Student: The target is a nucleotidyltransferase family protein from Methanospirillum: MFDLSDEEYQLLLGILNEHLSGCRVYAFGSRVKGDHHPWSDLDLYIESDKAISSELKEALSESDIPIFVDLIDSQEVSPEFRETLTKVGMVLVATIE

The starting nanobody, numbered sequentially along its chain, is: QVQLQESGGGLVQAGGSLRLTCALSERNLINLRLGWFRQPPGKEREFVASLLIVTGTRHYTDSVKGRFTISRDNAENTLYLQMNSLKTEDTAVYYCAARDLFSESSGGYYDYWGQGTQVTVSS

In silico complex, binder last:
Amino acid sequence: MFDLSDEEYQLLLGILNEHLSGCRVYAFGSRVKGDHHPWSDLDLYIESDKAISSELKEALSESDIPIFVDLIDSQEVSPEFRETLTKVGMVLVATIE
Amino acid sequence: QVQLQESGGGLVQAGGSLRLTCALSERNLINLRLGWFRQPPGKEREFVASLLIVTGTRHYTDSVKGRFTISRDNAENTLYLQMNSLKTEDTAVYYCAARDLFSESSGGYYDYWGQGTQVTVSS
Repeated sequence: MFDLSDEEYQLLLGILNEHLSGCRVYAFGSRVKGDHHPWSDLDLYIESDKAISSELKEALSESDIPIFVDLIDSQEVSPEFRETLTKVGMVLVATIE
Repeated sequence: QVQLQESGGGLVQAGGSLRLTCALSERNLINLRLGWFRQPPGKEREFVASLLIVTGTRHYTDSVKGRFTISRDNAENTLYLQMNSLKTEDTAVYYCAARDLFSESSGGYYDYWGQGTQVTVSS
């Protein structure tokens, strides 16, 4: 999924589950649509009422996931940015309790 | 349409510093990811650094971490690359680039490119 191996994808999910709680994680952009350039990042939108921790960012950057993973926190974006994101489309990656 | 123009390249001794500047025509940058790329002599263009405007998130290729800093000046609509502790392997044409997060053109790759500025690091 997202042009990641099953192992890489499960690693991503494991890191997200370890560092996030009470949130939904969505992917958007070219990797969702399947026509991405090799240098494309994986763009994640985190719908949460909490700030994204530096530990999460560090865990992703140190992992064996072979691409950059960007985290866009719902708390950091305007309502207009969020509305645009919804219109262009997102794919639910995880619901983390 | 975003237009990009690099400047600040030149000849510098190894161990020295140089600051690249990229002027952008777009007034509203919030939806952009900005980046620096470089093309060493005889090699393909490679990623150097990026800045996601909406979050301030920065990424760097491993070979430049701790030495290069990407930043911007919102008032002048300008992207910078501060290059410290330069090495001869940093010799390249440097390009600034921009991608609209919501654009579907070019498969999510950077859509807008400058013409490049030469950086030469002598030993």

Tutor: Every structure and outcome here is a computed prediction, with no binding measurements behind it.

Student: Is the variant with V to F at position 54, D to V at 100 and E to D at 104 an improvement?

Tutor: No, a predicted regression, so the starting design stays. Its V54, in CDR2, rests against target I72, V77 and F81. In CDR3, E104 meets target K33, while D100 has no steady partner. The variant has no reliable pose, leaving the culprit unclear.

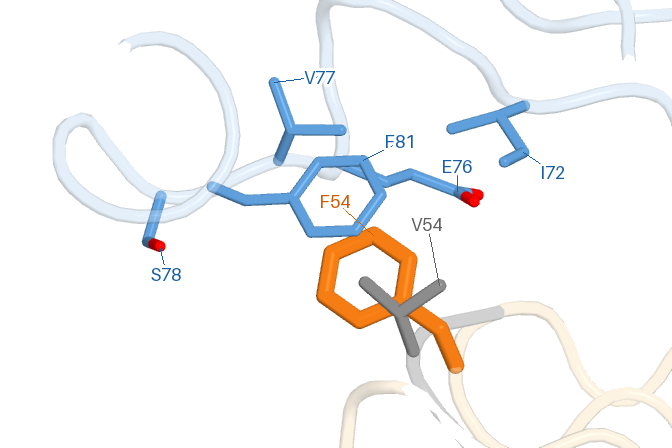
V to F at position 54 beside target I72, V77 and F81, with the old side chain gray, the new one orange and target residues blue. The close-ups each come from a single predicted structure, whose polar contacts are dashed; only those that persist from model to model count as bonds in the text.

Student: What is the expected effect of R to K at position 33?

Tutor: It is expected to enhance binding, and becomes the current lead. In CDR1, R33 forms salt bridges with target D41, D43 and D70. Lysine keeps those to D41 and D70, and binder R99 now joins both, though binder H59 loses its hydrogen bond to D70. The smaller cation may fit this acidic cluster better.

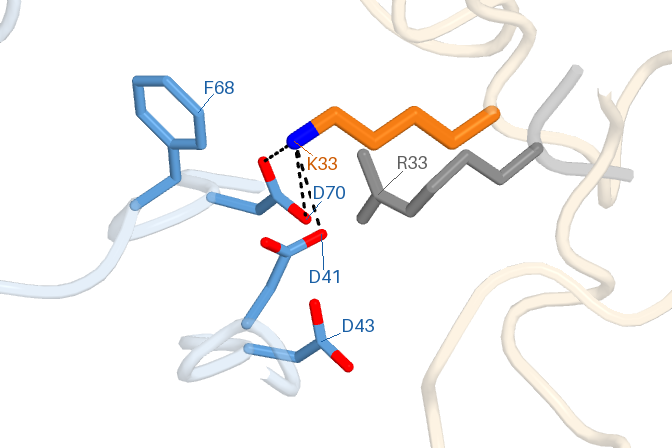
R to K at position 33 beside target D41, D43 and D70.

Student: Are V to P at position 54, F to Y at 102 and G to D at 107 favourable together?

Tutor: No, strongly unfavourable in the prediction. In the current lead, V54 touches target I72 and F81, while CDR3's F102 nestles among target F28, F81, T84, L85 and V88. Binder G107 hydrogen-bonds through its backbone to target S30 and H37. A hydroxyl may suit that greasy patch poorly, but no dependable pose emerges to check.

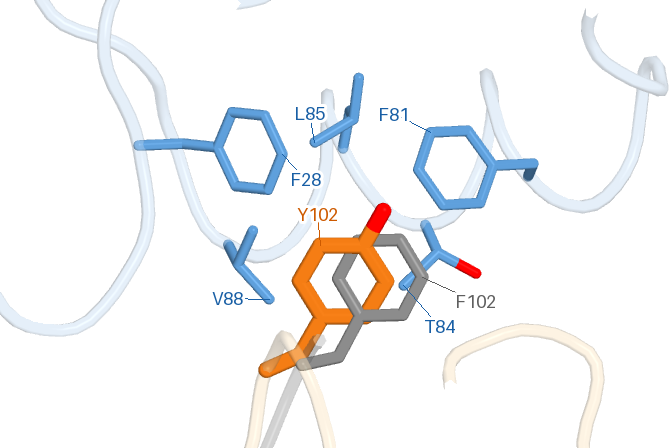
F to Y at position 102 among target F28, F81 and L85.

Student: Do T to E at position 57, F to W at 102 and G to P at 107 give better affinity than the current lead has?

Tutor: No, far poorer predicted affinity, with no convincing placement. CDR2's T57 only grazes target K57 beforehand. Tryptophan might crowd the patch around target F81, and proline restricts a backbone used for hydrogen bonding, but neither swap is isolated.

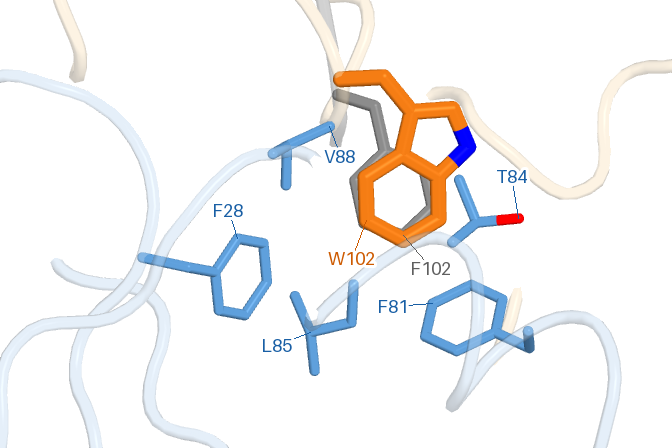
F to W at position 102 among target F28, F81 and V88.

Student: Would I regret ordering T to V at position 55, T to S at 57, G to Y at 107 and Y to W at 109?

Tutor: Not really; predicted binding is about unchanged, and the current lead stays. Binder V55 still meets target I72 and E76, W109 preserves the aromatic contact with target H37 and W39, and S57 skims target D70. Binder Y107 loses glycine's backbone bonds and R99 its salt bridges, perhaps offset by L52 reaching target I72 and H59 bonding to target D70.

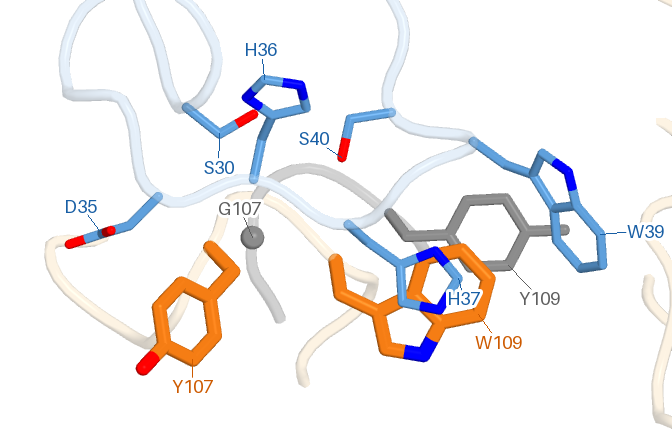
G to Y at position 107 and Y to W at 109 near target S30, H37 and W39.

Student: Do T to L at position 55, T to Y at 57, F to H at 102 and Y to S at 109 represent an improvement?

Tutor: No, a large predicted regression, without a trustworthy pose. Histidine puts a polar ring where phenylalanine fills the hydrophobic patch, and serine removes the ring lying against target H37 and W39. Either could be costly.

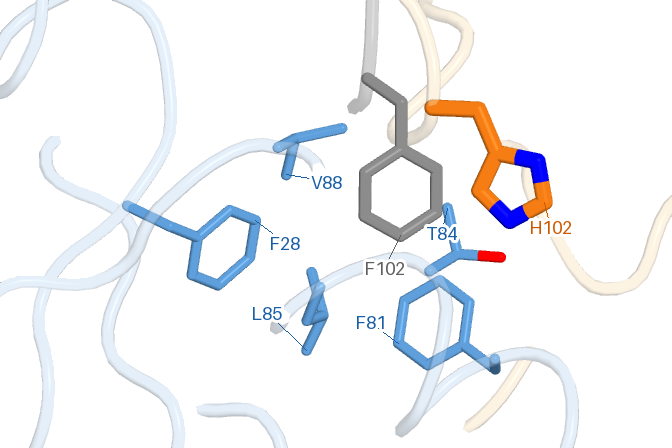
F to H at position 102 among target F28, F81 and L85.

Student: What should I expect from L to R at position 101, E to L at 104 and Y to T at 109?

Tutor: They are expected to diminish binding greatly. These CDR3 swaps put charge beside target F81, remove E104's salt bridge to target K33, and strip the ring facing target H37 and W39. All are plausible costs, though the variant cannot be placed reliably.

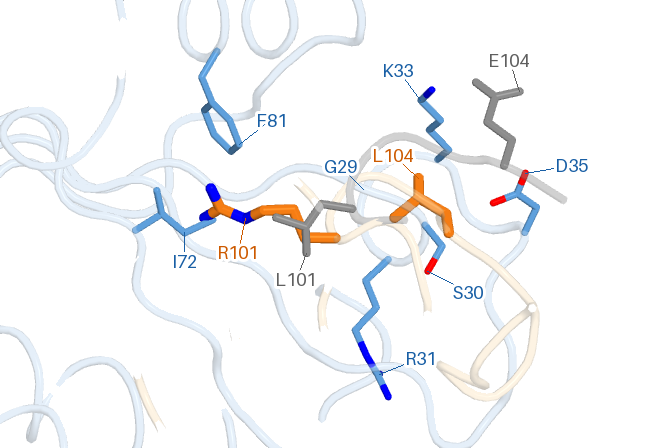
L to R at position 101 and E to L at 104, laid onto the earlier design's pose, near target K33 and F81.

Student: Is L to S at position 52 a favourable swap?

Tutor: No, it is predicted to be unfavourable. CDR2's L52 leans on target D70, which serine hardly reaches. Binder V54, T55 and R99 also lose their packing against target I72, E76 and D41, respectively, suggesting that leucine helps seat the loops in this setting.

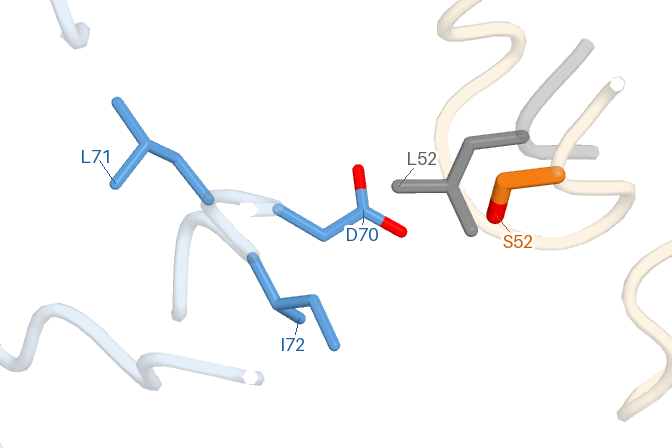
L to S at position 52 beside target D70, L71 and I72.

Student: Does affinity rise with K to R at position 33, V to H at 54 and E to T at 104?

Tutor: No, modelled affinity is far poorer, and the pose is uncertain. The variant undoes the helpful lysine, puts a polar ring by target I72 and F81, and removes the acid paired with target K33. Their separate effects are unknown.

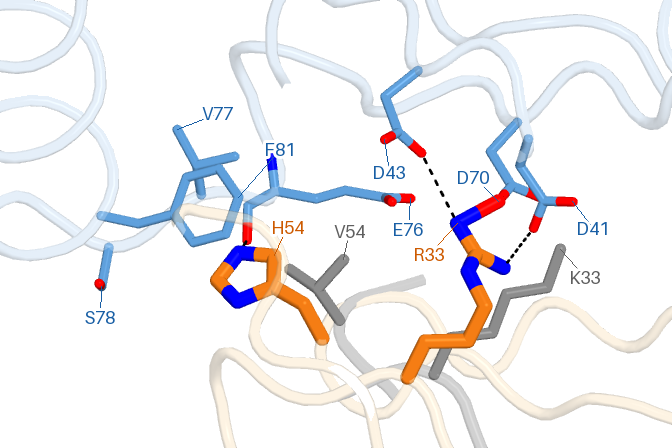
V to H at position 54 and K to R at 33 near target D41, D70 and F81.

Student: Would I regret ordering T to S at position 55, T to M at 57 and E to Y at 104?

Tutor: No, predicted binding improves, and this becomes the current lead. Binder S55 trades packing against target I72 and E76 for a hydrogen bond to target L71's backbone. M57 lies along target K57, D70 and L71, where threonine scarcely reaches. Y104 gives up the salt bridge but covers target G29, S30 and K33, and binder H59 gains hydrogen bonds to target V69 and D70. Broader coverage may explain the joint gain.

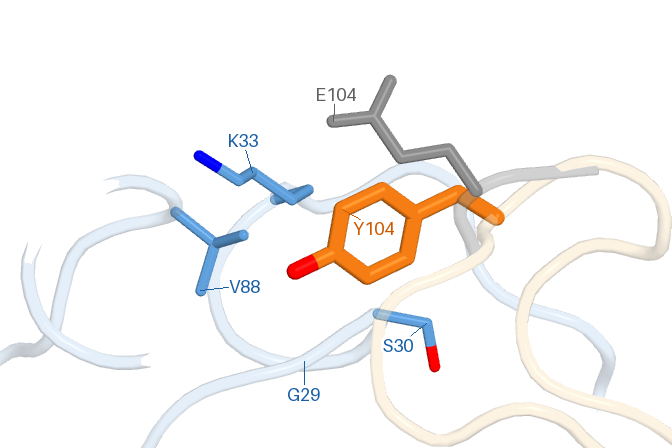
E to Y at position 104 beside target G29, S30 and K33.

Student: Is the variant with L to A at position 52, S to G at 55 and F to L at 102 an improvement?

Tutor: No, a large computed regression, with no settled pose. Each side chain shrinks, which probably thins the packing against target D70 and I72, removes the bond to target L71, and underfills the hydrophobic patch.

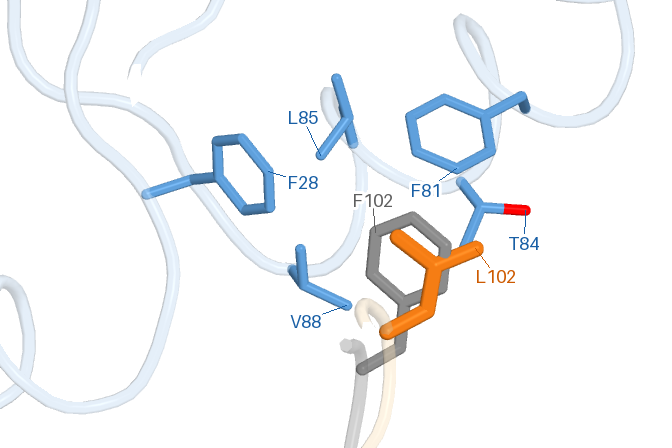
F to L at position 102 among target F28, F81 and L85.

Student: What is the expected effect of S to Y at position 55, R to T at 99, Y to F at 104 and G to Q at 108?

Tutor: They are expected to diminish binding. Binder Y55 exchanges its hydrogen bond for wide packing around target L71 and I72, F104 keeps tyrosine's contacts, and Q108 stays peripheral. T99 loses CDR3's salt bridges to target D41, D43 and D70, and G107 loses its bond to target S30. The polar losses may outweigh the added packing.

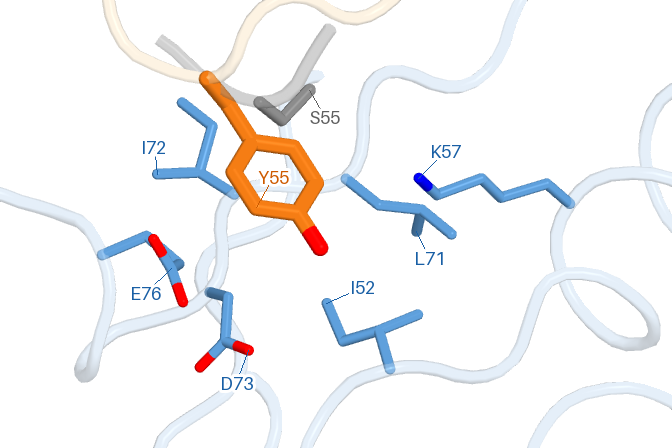
S to Y at position 55 beside target K57, L71, I72 and E76.

Student: Is R to K at position 58 favourable?

Tutor: It is predicted to be neutral, so the current lead keeps arginine. Neither side chain at this CDR2 position steadily touches the target, and the charge is unchanged.

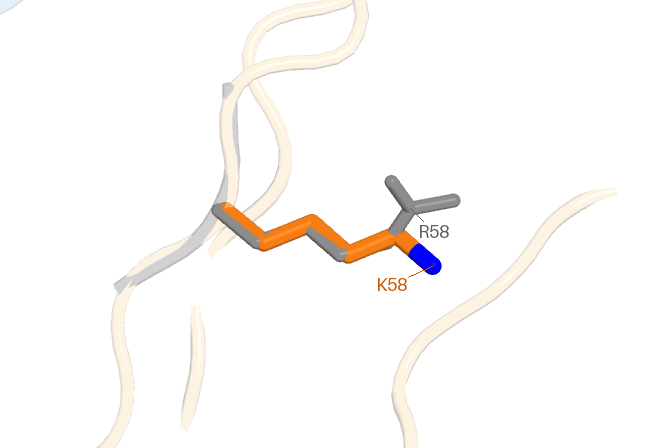
R to K at position 58, with no target residue close enough to draw.

Student: Do N to T at position 31, L to S at 52, Y to R at 104 and G to T at 107 give better affinity?

Tutor: No, about equal predicted affinity, so none carries forward. CDR1's T31 settles against target F81, S52 hydrogen-bonds to target D70, and T107 keeps the backbone bonds while touching target H36. R104 loses tyrosine's packing and only brushes the like-charged target K33. Gains and losses may cancel.

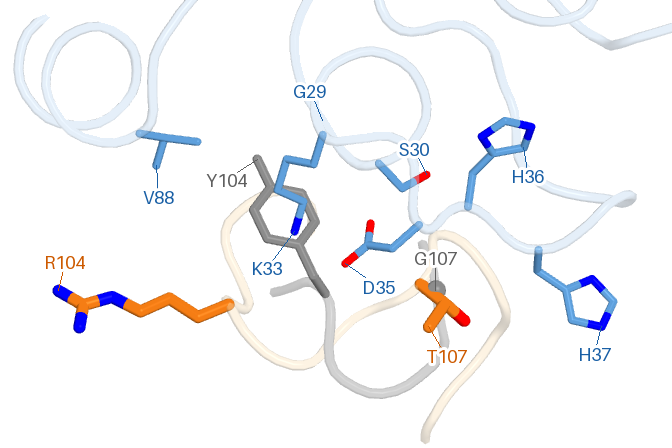
G to T at position 107 and Y to R at 104 near target S30, K33, H36 and H37.

Student: Would I regret ordering I to G at position 30, N to Y at 31, L to S at 52 and M to T at 57?

Tutor: Probably; predicted binding gets worse. Binder Y31 gains packing against target F81, while G30 loses a faint touch there. S52, S55 and T57 all hydrogen-bond to target D70, but methionine's packing and binder H59's hydrogen bonds disappear, possibly a poor trade.

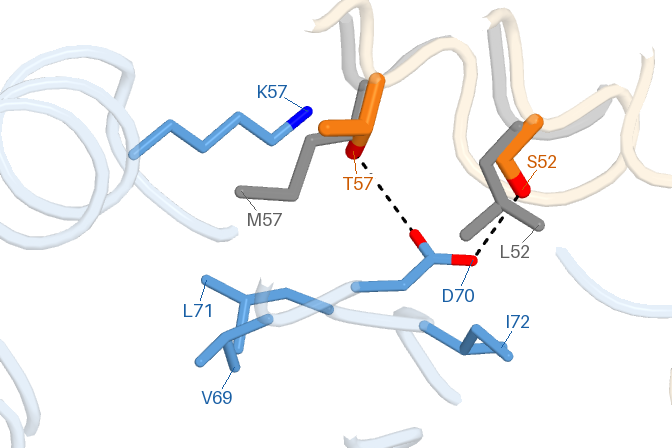
M to T at position 57 and L to S at 52 beside target K57, D70 and L71.

Student: Do N to Y at position 31, L to S at 52, R to Y at 99 and L to M at 101 represent an improvement?

Tutor: Yes, a large predicted improvement, making this the current lead. Where asparagine only grazes target F81, Y31 rests on it and hydrogen-bonds to target T84. Flexible M101 reaches target F28 as well as F81. S52 and S55 bond to target D70, though CDR2's earlier hydrogen bonds go. Y99 gives up arginine's salt bridges, while binder K33 adds one to target D43. Fuller hydrophobic coverage may help, but no single swap can take the credit.

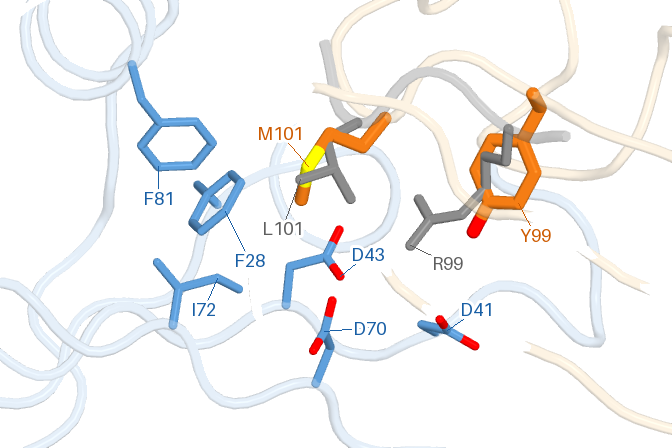
L to M at position 101 and R to Y at 99 near target F28, D41 and F81.

Student: What should I expect from K to R at position 33, M to T at 57 and Y to R at 99?

Tutor: They are expected to diminish binding sharply. Binder R33 still bridges the target's acidic cluster, but R99 finds no steady partner, and T57 exchanges methionine's packing for a bond to target D70. The arginines may compete for the same site.

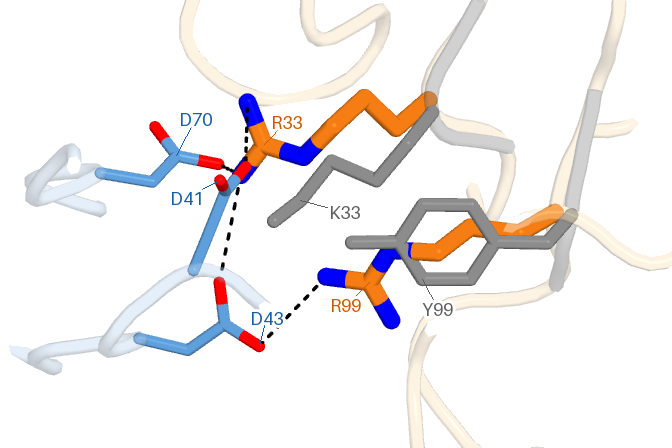
K to R at position 33 and Y to R at 99 near target D41, D43 and D70.

Student: Is Y to S at position 99 favourable?

Tutor: No, it is predicted to be unfavourable, so tyrosine stays. Y99 only brushes target D41; serine loses that touch, while binder K33 gains packing there. These small contact changes don't explain the drop.

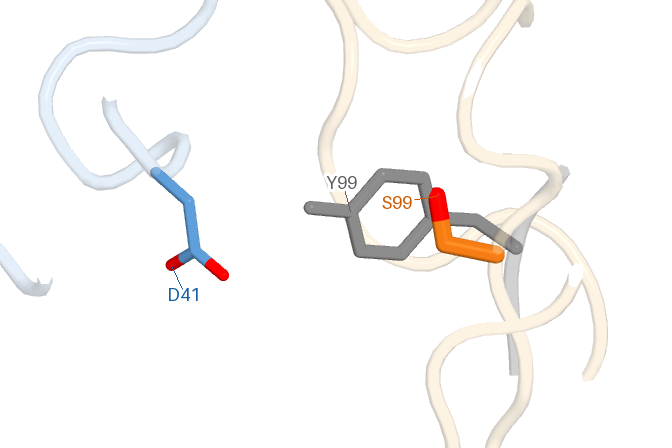
Y to S at position 99 near target D41.

Student: Which design comes out best overall?

Tutor: Predicted to bind far better than the start, with a confidently modelled interface, it carries Y31, K33, S52, S55, M57, Y99, M101 and Y104: QVQLQESGGGLVQAGGSLRLTCALSERNLIYLKLGWFRQPPGKEREFVASLSIVSGMRHYTDSVKGRFTISRDNAENTLYLQMNSLKTEDTAVYYCAAYDMFSYSSGGYYDYWGQGTQVTVSS

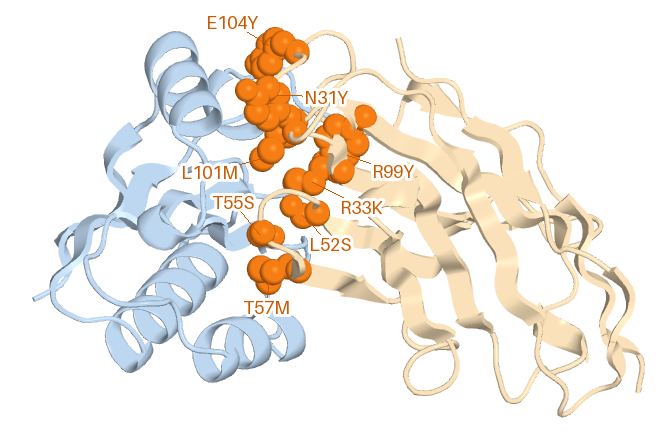
The whole final complex, with the target pale blue, the binder pale orange and side chains that differ from the start as orange spheres.

Student: What does this target want from a binder?

Tutor: The predictions favour lysine at binder position 33 against target D41, D43 and D70, and hydrophobic cover around target F81 from binder Y31, V54, M101 and F102. Along the target strand at D70 and L71, they favour long, nonpolar M57, accompanied by small hydroxyls at 52 and 55, although S52 hurts when introduced alone in an earlier lead. Binder F47 and H59 lie against target F68, Y104 covers target S30 and K33, and an aromatic at 109 meets target H37 and W39, beside G107's backbone bonds. Tyrosine beats serine at 99 for unclear reasons.

They argue against arginine at 33, shrinking 109, and replacing V54 or F102, though the evidence at those last three positions comes only from combined swaps.